Reading a nanobody's interface with a DUF4224 domain-containing protein, mutant by mutant

The target is a DUF4224 domain-containing protein from Alcaligenaceae, and the sequence shown may be only one domain of it. The structures and outcomes below are all computed, resting on a model's own judgement of each interface; nothing here has been measured.

Target sequence: MPETSILLKRPELEELTGTKQPLRMAAWLERRHWVYEPPERRGEIPKVSRQHFEDRMSGKSTTPRRSGPRVDFFLTS

The site considered here is built mostly from helices, with nearby loops at its edges. The helices supply Pro11, Glu12, Glu15, Leu16, Thr17, Trp28, Arg50, Phe53, Arg56, Met57 and Ser58, and the loops add Met1, Pro2, Gly18, Trp34 and Gly59. It is a mixed surface: greasy and aromatic side chains lie among acidic and basic ones, and exposed backbone offers further places to hydrogen bond.

The binder is a nanobody, a single antibody domain that usually binds through three loops, CDR1, CDR2 and CDR3. Residues are numbered sequentially along each chain as shown, not by an antibody scheme.

Starting binder sequence: QVQLVESGGGLVQAGGSLRLSCAASGSTSDIRAWGWYRQAPGKQRELVAAILGEEVSFYADSVKGRFTLSRDNAKNTVYLQMNSLKPEDTAVYYCNVLSDRLYWGQGTQVTVSS

In silico complex, binder last:
């Protein structure tokens, strides 16, 4: 029975960041400009919202764009 | 670089099924996550399903129980099995992957008629 949490689960962060060590997870997130809360206590994983993961997968935070009617200009295949 | 090719779209009656495929080529060893998105005319792109590692990490509420995302690592391919299709599922469906950056496919049209 899958249950959707507000935060990414530990296995999901391990796969995303390629490491099991919380400090290295945070370093990976920091280098790539992810939005996260750092661990407050030893052994805690960084907190990354599922919504932020969804936003990053959609490309919403990758580059600045001009506002106006020319949307999706450089998304042509 | 990673290139993505979607296939499997088409026209289908409401209640029908389609299976979308997304095959990755190029530098595929660093892919961290796969996603399927859709964009209907006049709407923003919507995340449908995503897989992070070996298990699906996300399904949109509107598709839970009807769509199944699966992965074939040997073929560097993900599949979106879409059952019980509704007219509101009509959209261009895009595959993407997260590796060193985001890579997007060209999209495949799914049209569900009533």

The model does not place this starting binder on the target with any confidence, so its contacts cannot be described. It serves as the first running best. Each mutant below is built from the running best at that point and compared with it.

1. The first mutant carries three substitutions: Arg32→Tyr in CDR1, Phe58→Arg in CDR2 and Ser99→Trp in CDR3. What the old residues touch is unknown, for want of a reliable pose. Following these substitutions, the target is predicted to be bound worse than by the running best, so the starting binder stays in place. The mutant has no reliable pose either. The set swaps a charge for an aromatic ring, an aromatic ring for a charge, and a small polar residue for a bulky one, but no contacts show which change matters.

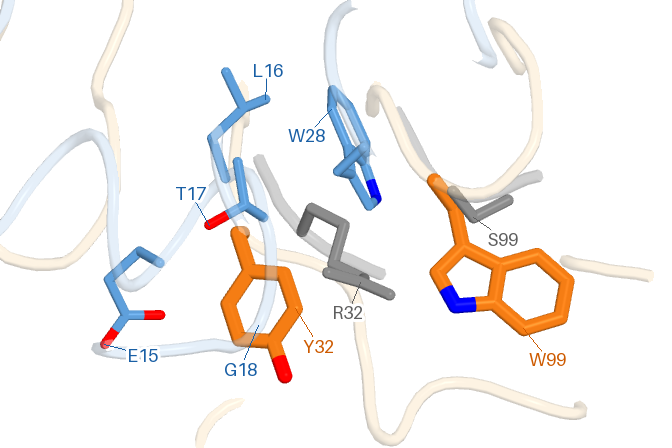
Binder substitutions Arg32→Tyr and Ser99→Trp, old side chains in gray and new ones in orange, near target residues Glu15, Leu16, Thr17, Gly18 and Trp28 in blue. Dashes in these pictures mark polar contacts in a single prediction; a bond that most other predictions lack is treated as absent in the text.

2. The next mutant combines Ser57→Trp in CDR2 with Leu98→Ser and Ser99→Gly in CDR3. Again, the old residues have no contacts that can be trusted. With these three substitutions, the overall complex is modelled as more loosely bound, and the starting binder remains the running best. The new pose is as uncertain as the old one, so the contacts cannot explain the result or divide the blame among the three.

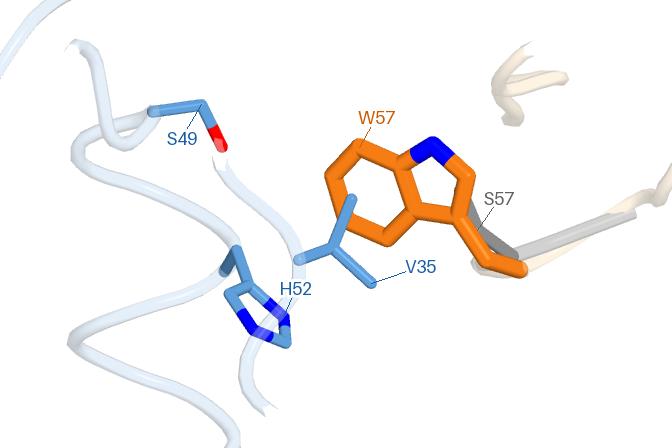
Binder substitution Ser57→Trp, with the old binder laid onto the new pose, near target residues Val35, Ser49 and His52.

3. This mutant has a single substitution, Leu52→Ile in CDR2. It exchanges one greasy side chain for another of the same size but different branching. The contacts of the old leucine are unknown. The predicted binding affinity following Leu52→Ile turns out higher, and the mutant becomes the running best. A confident pose now appears, in which the binder's Ile52 rests against the target's Leu8, Glu12, Glu15, Leu16 and Phe53. A greasy side chain plausibly suits Leu16 and Phe53, but leucine is greasy too, and without a pose for it the advantage of isoleucine stays unexplained.

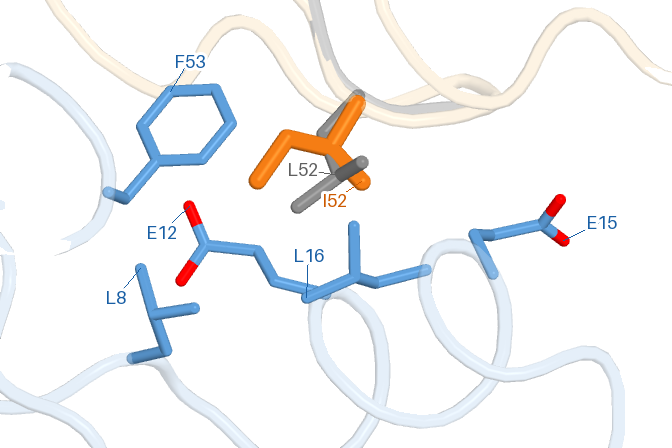
Binder substitution Leu52→Ile, near target residues Leu8, Glu12, Glu15, Leu16 and Phe53.

4. Phe58→Ile, also in CDR2, replaces an aromatic ring with a smaller aliphatic side chain. In the running best, the binder's Phe58 lies against the target's Glu54 and little else. Introducing Phe58→Ile into the binder is predicted to increase its affinity for the target, and the substitution is carried forward. Ile58 now reaches the target's Arg50 and Phe53 as well as Glu54. Next to it, the binder's Ser57 gains hydrogen bonds to the target's Glu12 and Arg50. The smaller side chain may simply fit this patch better.

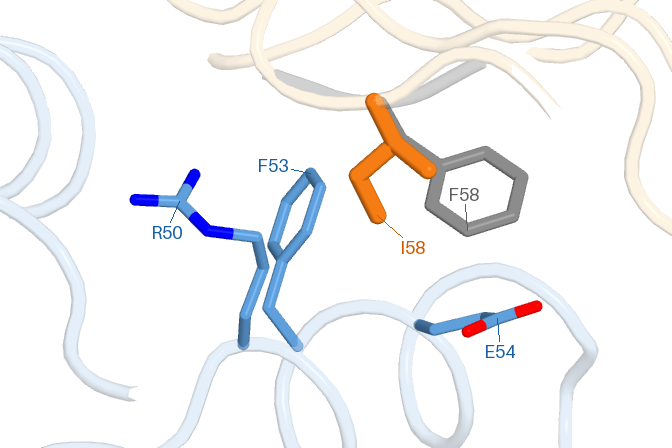
Binder substitution Phe58→Ile, near target residues Arg50, Phe53 and Glu54.

5. Three CDR2 substitutions come together here: Glu54→Asp, Ser57→Lys and Ile58→Thr. In the running best, the binder's Glu54 has no lasting contact with the target, Ser57 hydrogen bonds to Glu12 and Arg50, and Ile58 sits against Arg50, Phe53 and Glu54. Following these substitutions, the target is predicted to be bound far worse than by the running best, which is kept. The binder shifts on the target. Asp54 only grazes Glu15, Lys57 has slight contact with Met1 and Glu3, and Thr58 brushes Glu3. Ile52 also loses its contact with Leu8. The loss of the serine's hydrogen bonds and the isoleucine's greasy contacts probably contributes, but the trio does not show how much each change costs.

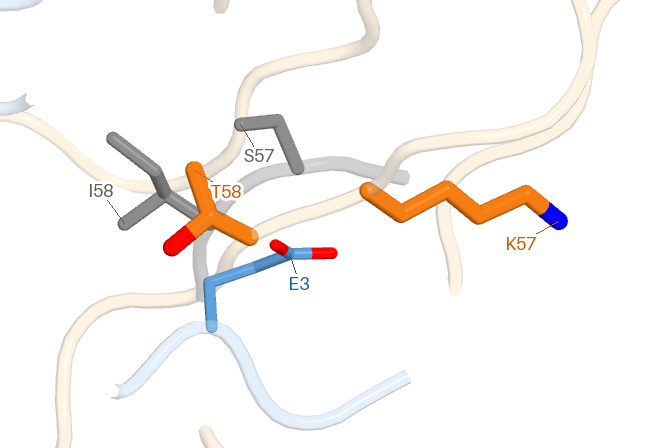
Binder substitutions Ser57→Lys and Ile58→Thr, with the old binder laid onto the new pose, near target residue Glu3.

6. Trp34→His in CDR1 trades a large aromatic side chain for a smaller, more polar one. The binder's Trp34 has only a glancing contact with the target's Met57. With Trp34→His, the overall complex is modelled as about equally tightly bound, and the running best does not change. His34 makes the same light contact with Met57. A residue that contributes so little at the interface can plausibly be exchanged at little cost.

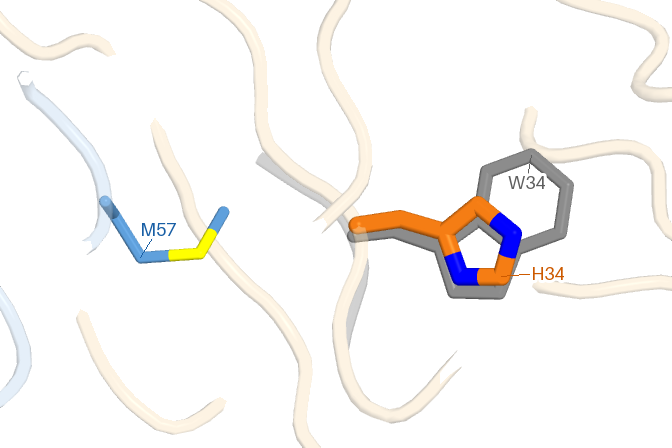
Binder substitution Trp34→His, near target residue Met57.

7. Arg32→Leu, in CDR1, removes a positive charge. The binder's Arg32 hydrogen bonds through its side chain to the backbone of the target's Leu16 and Thr17 and lies along Leu16, though the target's own Arg32, of like charge, is close by. The predicted binding affinity following Arg32→Leu turns out lower, so the arginine stays. Leu32 rests against Leu16 and Trp28, but its side chain cannot hydrogen bond. The added greasy contact apparently does not make up for that loss, even with the like charge gone.

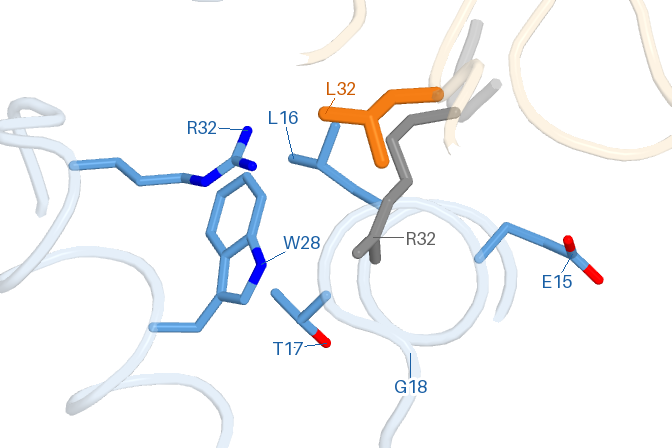
Binder substitution Arg32→Leu, near target residues Glu15, Leu16, Thr17, Gly18, Trp28 and Arg32.

8. Leu98→Phe, in CDR3, puts an aromatic ring where the binder's leucine nestles against the target's Trp34 and Met57. Introducing Leu98→Phe into the binder is predicted to decrease its affinity for the target, and the running best keeps its leucine. Phe98 actually touches more, adding Leu16 and Trp28 to the old pair. Elsewhere, however, the binder's Ala50 comes away from Phe53 and its Trp104 from Ser58. The bulkier ring may gain its contacts at its neighbors' expense.

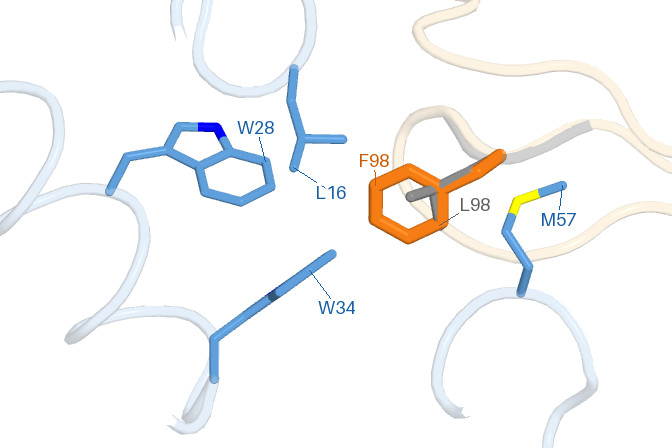
Binder substitution Leu98→Phe, near target residues Leu16, Trp28, Trp34 and Met57.

9. Ala33→Gly, in CDR1, deletes a single methyl group. In the running best, that small side chain sits against the target's Phe53 and Met57. Following Ala33→Gly, the target is predicted to be bound far worse than by the running best, which stands. Gly33 only skims Met57. The binder's Arg71 gains a salt bridge with Glu15, but hydrogen bonds from Arg32 to Thr17 and from Ser57 to Arg50 disappear. Losing the methyl's greasy contact is a likely part of the cost, though so large a drop probably reflects the wider losses too.

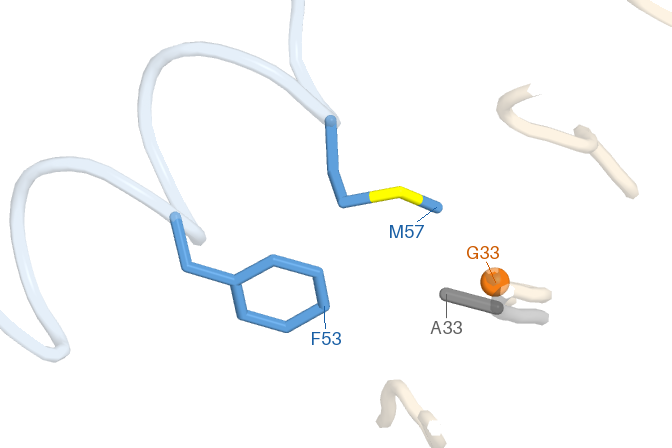
Binder substitution Ala33→Gly, near target residues Phe53 and Met57.

10. Ser57→Lys, seen earlier within a trio, is now tried alone. The binder's Ser57 hydrogen bonds to the target's Glu12 and Arg50, and its backbone also bonds to Arg50. With Ser57→Lys, the overall complex is modelled as more loosely bound, so the serine is retained. The pose shifts, and Lys57 finds no lasting contact. The backbone of the binder's Glu54 gains a hydrogen bond to Glu15, while Arg32 loses its bond to Thr17 and Ala33 its contact with Phe53. The missing serine bonds are a reasonable suspect, although the shift blurs the picture.

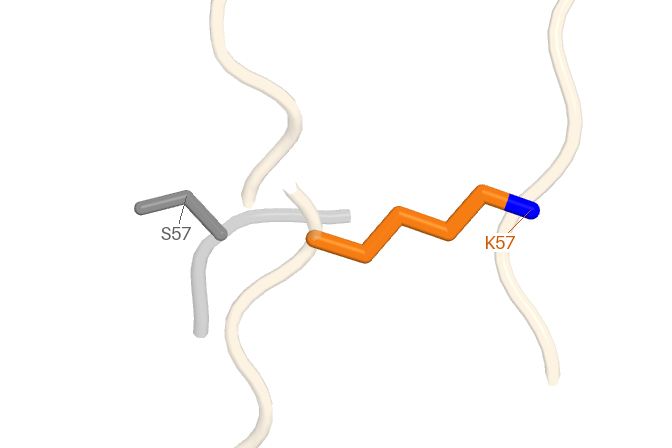
Binder substitution Ser57→Lys, with the old binder laid onto the new pose and no target residue close enough to be drawn.

11. The same lysine returns with two partners: Ala50→Val in CDR2, Ser57→Lys, and Leu102→Val in CDR3. In the running best, Ala50 touches the target's Phe53, Ser57 makes the hydrogen bonds just described, and Leu102 lies against Met57. The predicted binding affinity following this trio turns out higher, and all three substitutions are carried forward. In a shifted pose, Val50 rests against Met57 and Val102 against Gly59, while Lys57 again has no steady contact. The binder's Leu47 now meets Met1, and Glu55 lies against Glu15. Since the lysine alone is predicted to be harmful, one or both valines presumably offset it, but neither has been tested separately.

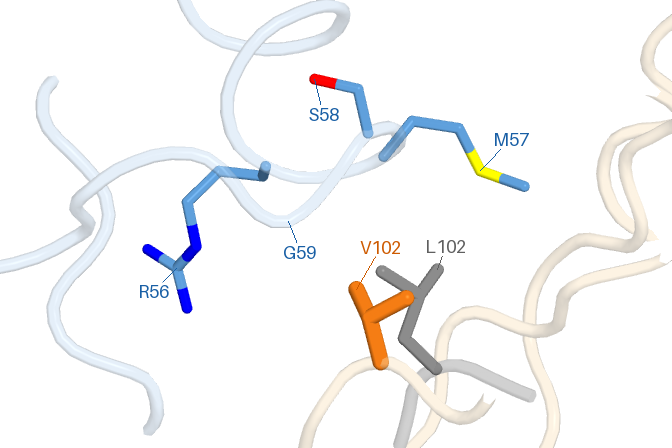
Binder substitution Leu102→Val, near target residues Arg56, Met57, Ser58 and Gly59.

12. Trp34→Val revisits CDR1 in the new running best, where the binder's Trp34 still makes only passing contact with the target's Met57. Introducing Trp34→Val into the binder leaves its predicted affinity for the target about unchanged, and the tryptophan stays. Val34 touches Met57 just as lightly. As with histidine, the likely reason is that this side chain has little part in the interface.

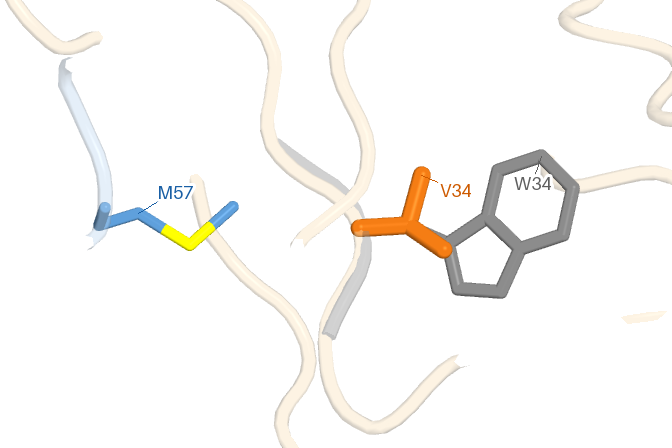
Binder substitution Trp34→Val, near target residue Met57.

13. Asn96→Ile, in CDR3, replaces a polar side chain with a greasy one. The binder's Asn96 hydrogen bonds through its side chain to the backbone of the target's Met57. Following Asn96→Ile, the target is predicted to be bound far worse than by the running best, so the asparagine is kept. The model no longer finds a confident pose, leaving no new contacts to read. Isoleucine's side chain cannot form the lost hydrogen bond, which probably matters here.

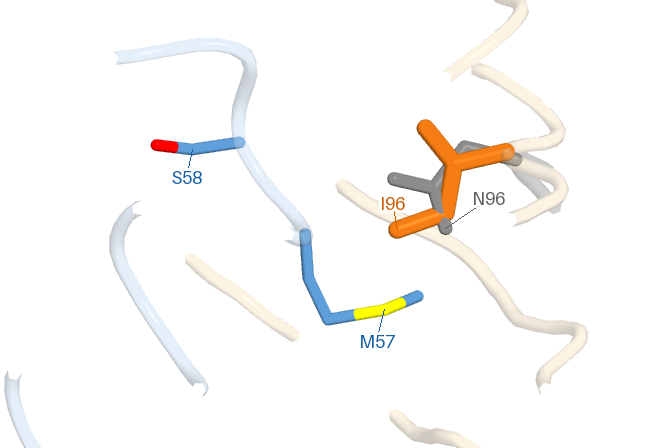
Binder substitution Asn96→Ile, near target residues Met57 and Ser58.

14. This mutant joins Tyr59→Ile in CDR2 to Asn96→Gly and Leu98→Ile in CDR3. The binder's Tyr59 merely brushes the target's Pro2, Asn96 holds the backbone of Met57, and Leu98 sits against Trp34 and Met57. With these substitutions, the overall complex is modelled as far more loosely bound, and none is adopted. Ile59 has no steady contact and Gly96 scarcely meets Met57, whereas Ile98 touches Leu16, Trp34, Phe53 and Met57. Glycine has no side chain to replace the asparagine's hydrogen bond, a plausible contributor, but the three effects cannot be separated.

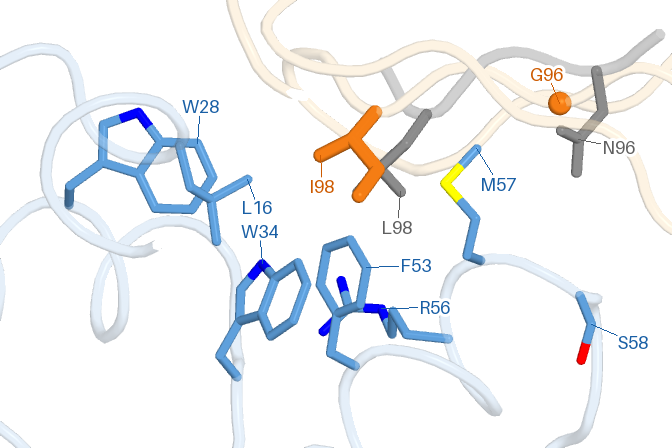
Binder substitutions Asn96→Gly and Leu98→Ile, near target residues Leu16, Trp28, Trp34, Phe53, Arg56, Met57 and Ser58.

15. Ala33→Pro in CDR1 is combined with Val56→Phe and Ile58→Gly in CDR2. In the running best, Ala33 touches the target's Met57, Val56 lies against Pro11, Glu12 and Glu15, and Ile58 covers Met1 and Pro2. The predicted binding affinity following this trio turns out far lower, and the running best is unchanged. The pose shifts. Pro33 contacts Leu16, Phe53 and Met57, and Phe56 keeps all three of valine's partners, but Gly58 only skims Phe73 and Phe74. The loss of isoleucine's greasy side chain may contribute, though the trio leaves its share unknown.

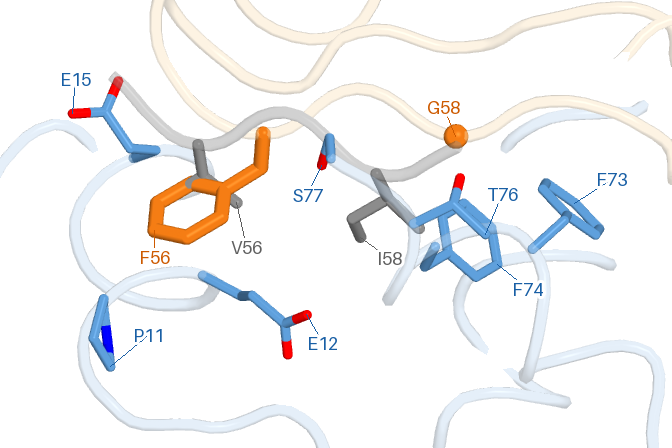
Binder substitutions Val56→Phe and Ile58→Gly, near target residues Pro11, Glu12, Glu15, Phe73, Phe74, Thr76 and Ser77.

16. Glu54→Asp, part of an earlier trio, is tried alone in CDR2. It shortens the side chain but keeps the negative charge. The binder's Glu54 hydrogen bonds to the target's Glu15 through its backbone, not its side chain. Introducing Glu54→Asp leaves the expected affinity for the target about unchanged, and the glutamate remains. Asp54 keeps the same backbone bond. The binder's Tyr37 gains a hydrogen bond to the backbone of Ser58, while Leu47 loses Met1. A contact made by the backbone can plausibly survive a modest change of side chain.

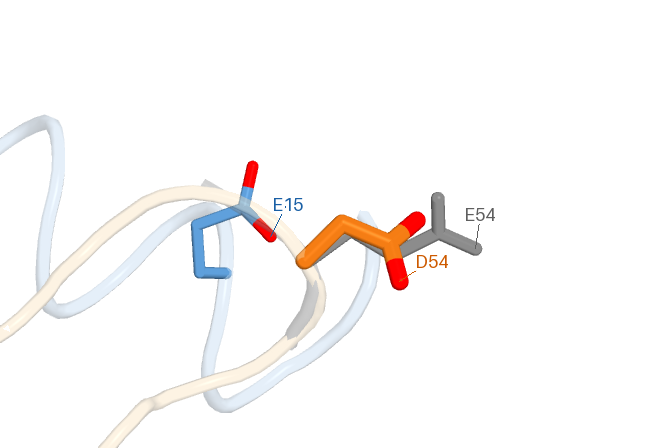
Binder substitution Glu54→Asp, near target residue Glu15.

The overall best is therefore the mutant from the eleventh trial, which carries Ala50→Val, Leu52→Ile, Ser57→Lys, Phe58→Ile and Leu102→Val. It is predicted to bind far better than the starting binder, and its modelled interface is confident.

Final binder sequence: QVQLVESGGGLVQAGGSLRLSCAASGSTSDIRAWGWYRQAPGKQRELVAVIIGEEVKIYADSVKGRFTLSRDNAKNTVYLQMNSLKPEDTAVYYCNVLSDRVYWGQGTQVTVSS

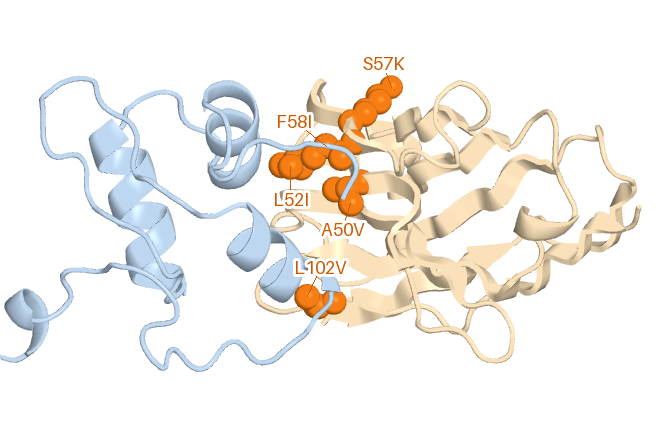
The whole final complex, with the target in pale blue, the binder in pale orange, and the side chains that differ from the start as orange spheres.

What does this target want from a binder? The predictions favor a greasy CDR2 surface. Ile52 meets Leu16 and Phe53, Val56 covers Pro11 beside Glu12 and Glu15, and Ile58 reaches Met1 and Pro2. At position 58, isoleucine is preferred to phenylalanine; threonine and glycine appear only in losing trios, so their own effects remain open. Val50 and Val102 belong to a favorable trio, but their separate worth is unknown.

Around this surface, the predictions favor side chains that can hydrogen bond to exposed target backbone: Arg32 in CDR1, at Glu15 and Leu16 in the final pose, and Asn96 in CDR3, at Met57. Greasy replacements tested alone are predicted to cost affinity at both positions, heavily at 96. Small Ala33 and medium-sized Leu98 also look worth keeping, since glycine at 33 and phenylalanine at 98 each do worse alone.

Position 34 tolerates tryptophan, histidine or valine, and position 54 accepts aspartate in place of glutamate, so both leave room for other design needs. Lys57 calls for caution: it is unfavorable alone, and present in the final binder only alongside the two valines. Restoring serine while keeping those valines is an untested but informative next mutant. The broader lesson is to avoid giving up a hydrogen bond for grease, or a good fit for bulk, and not to judge a substitution by its number of contacts alone.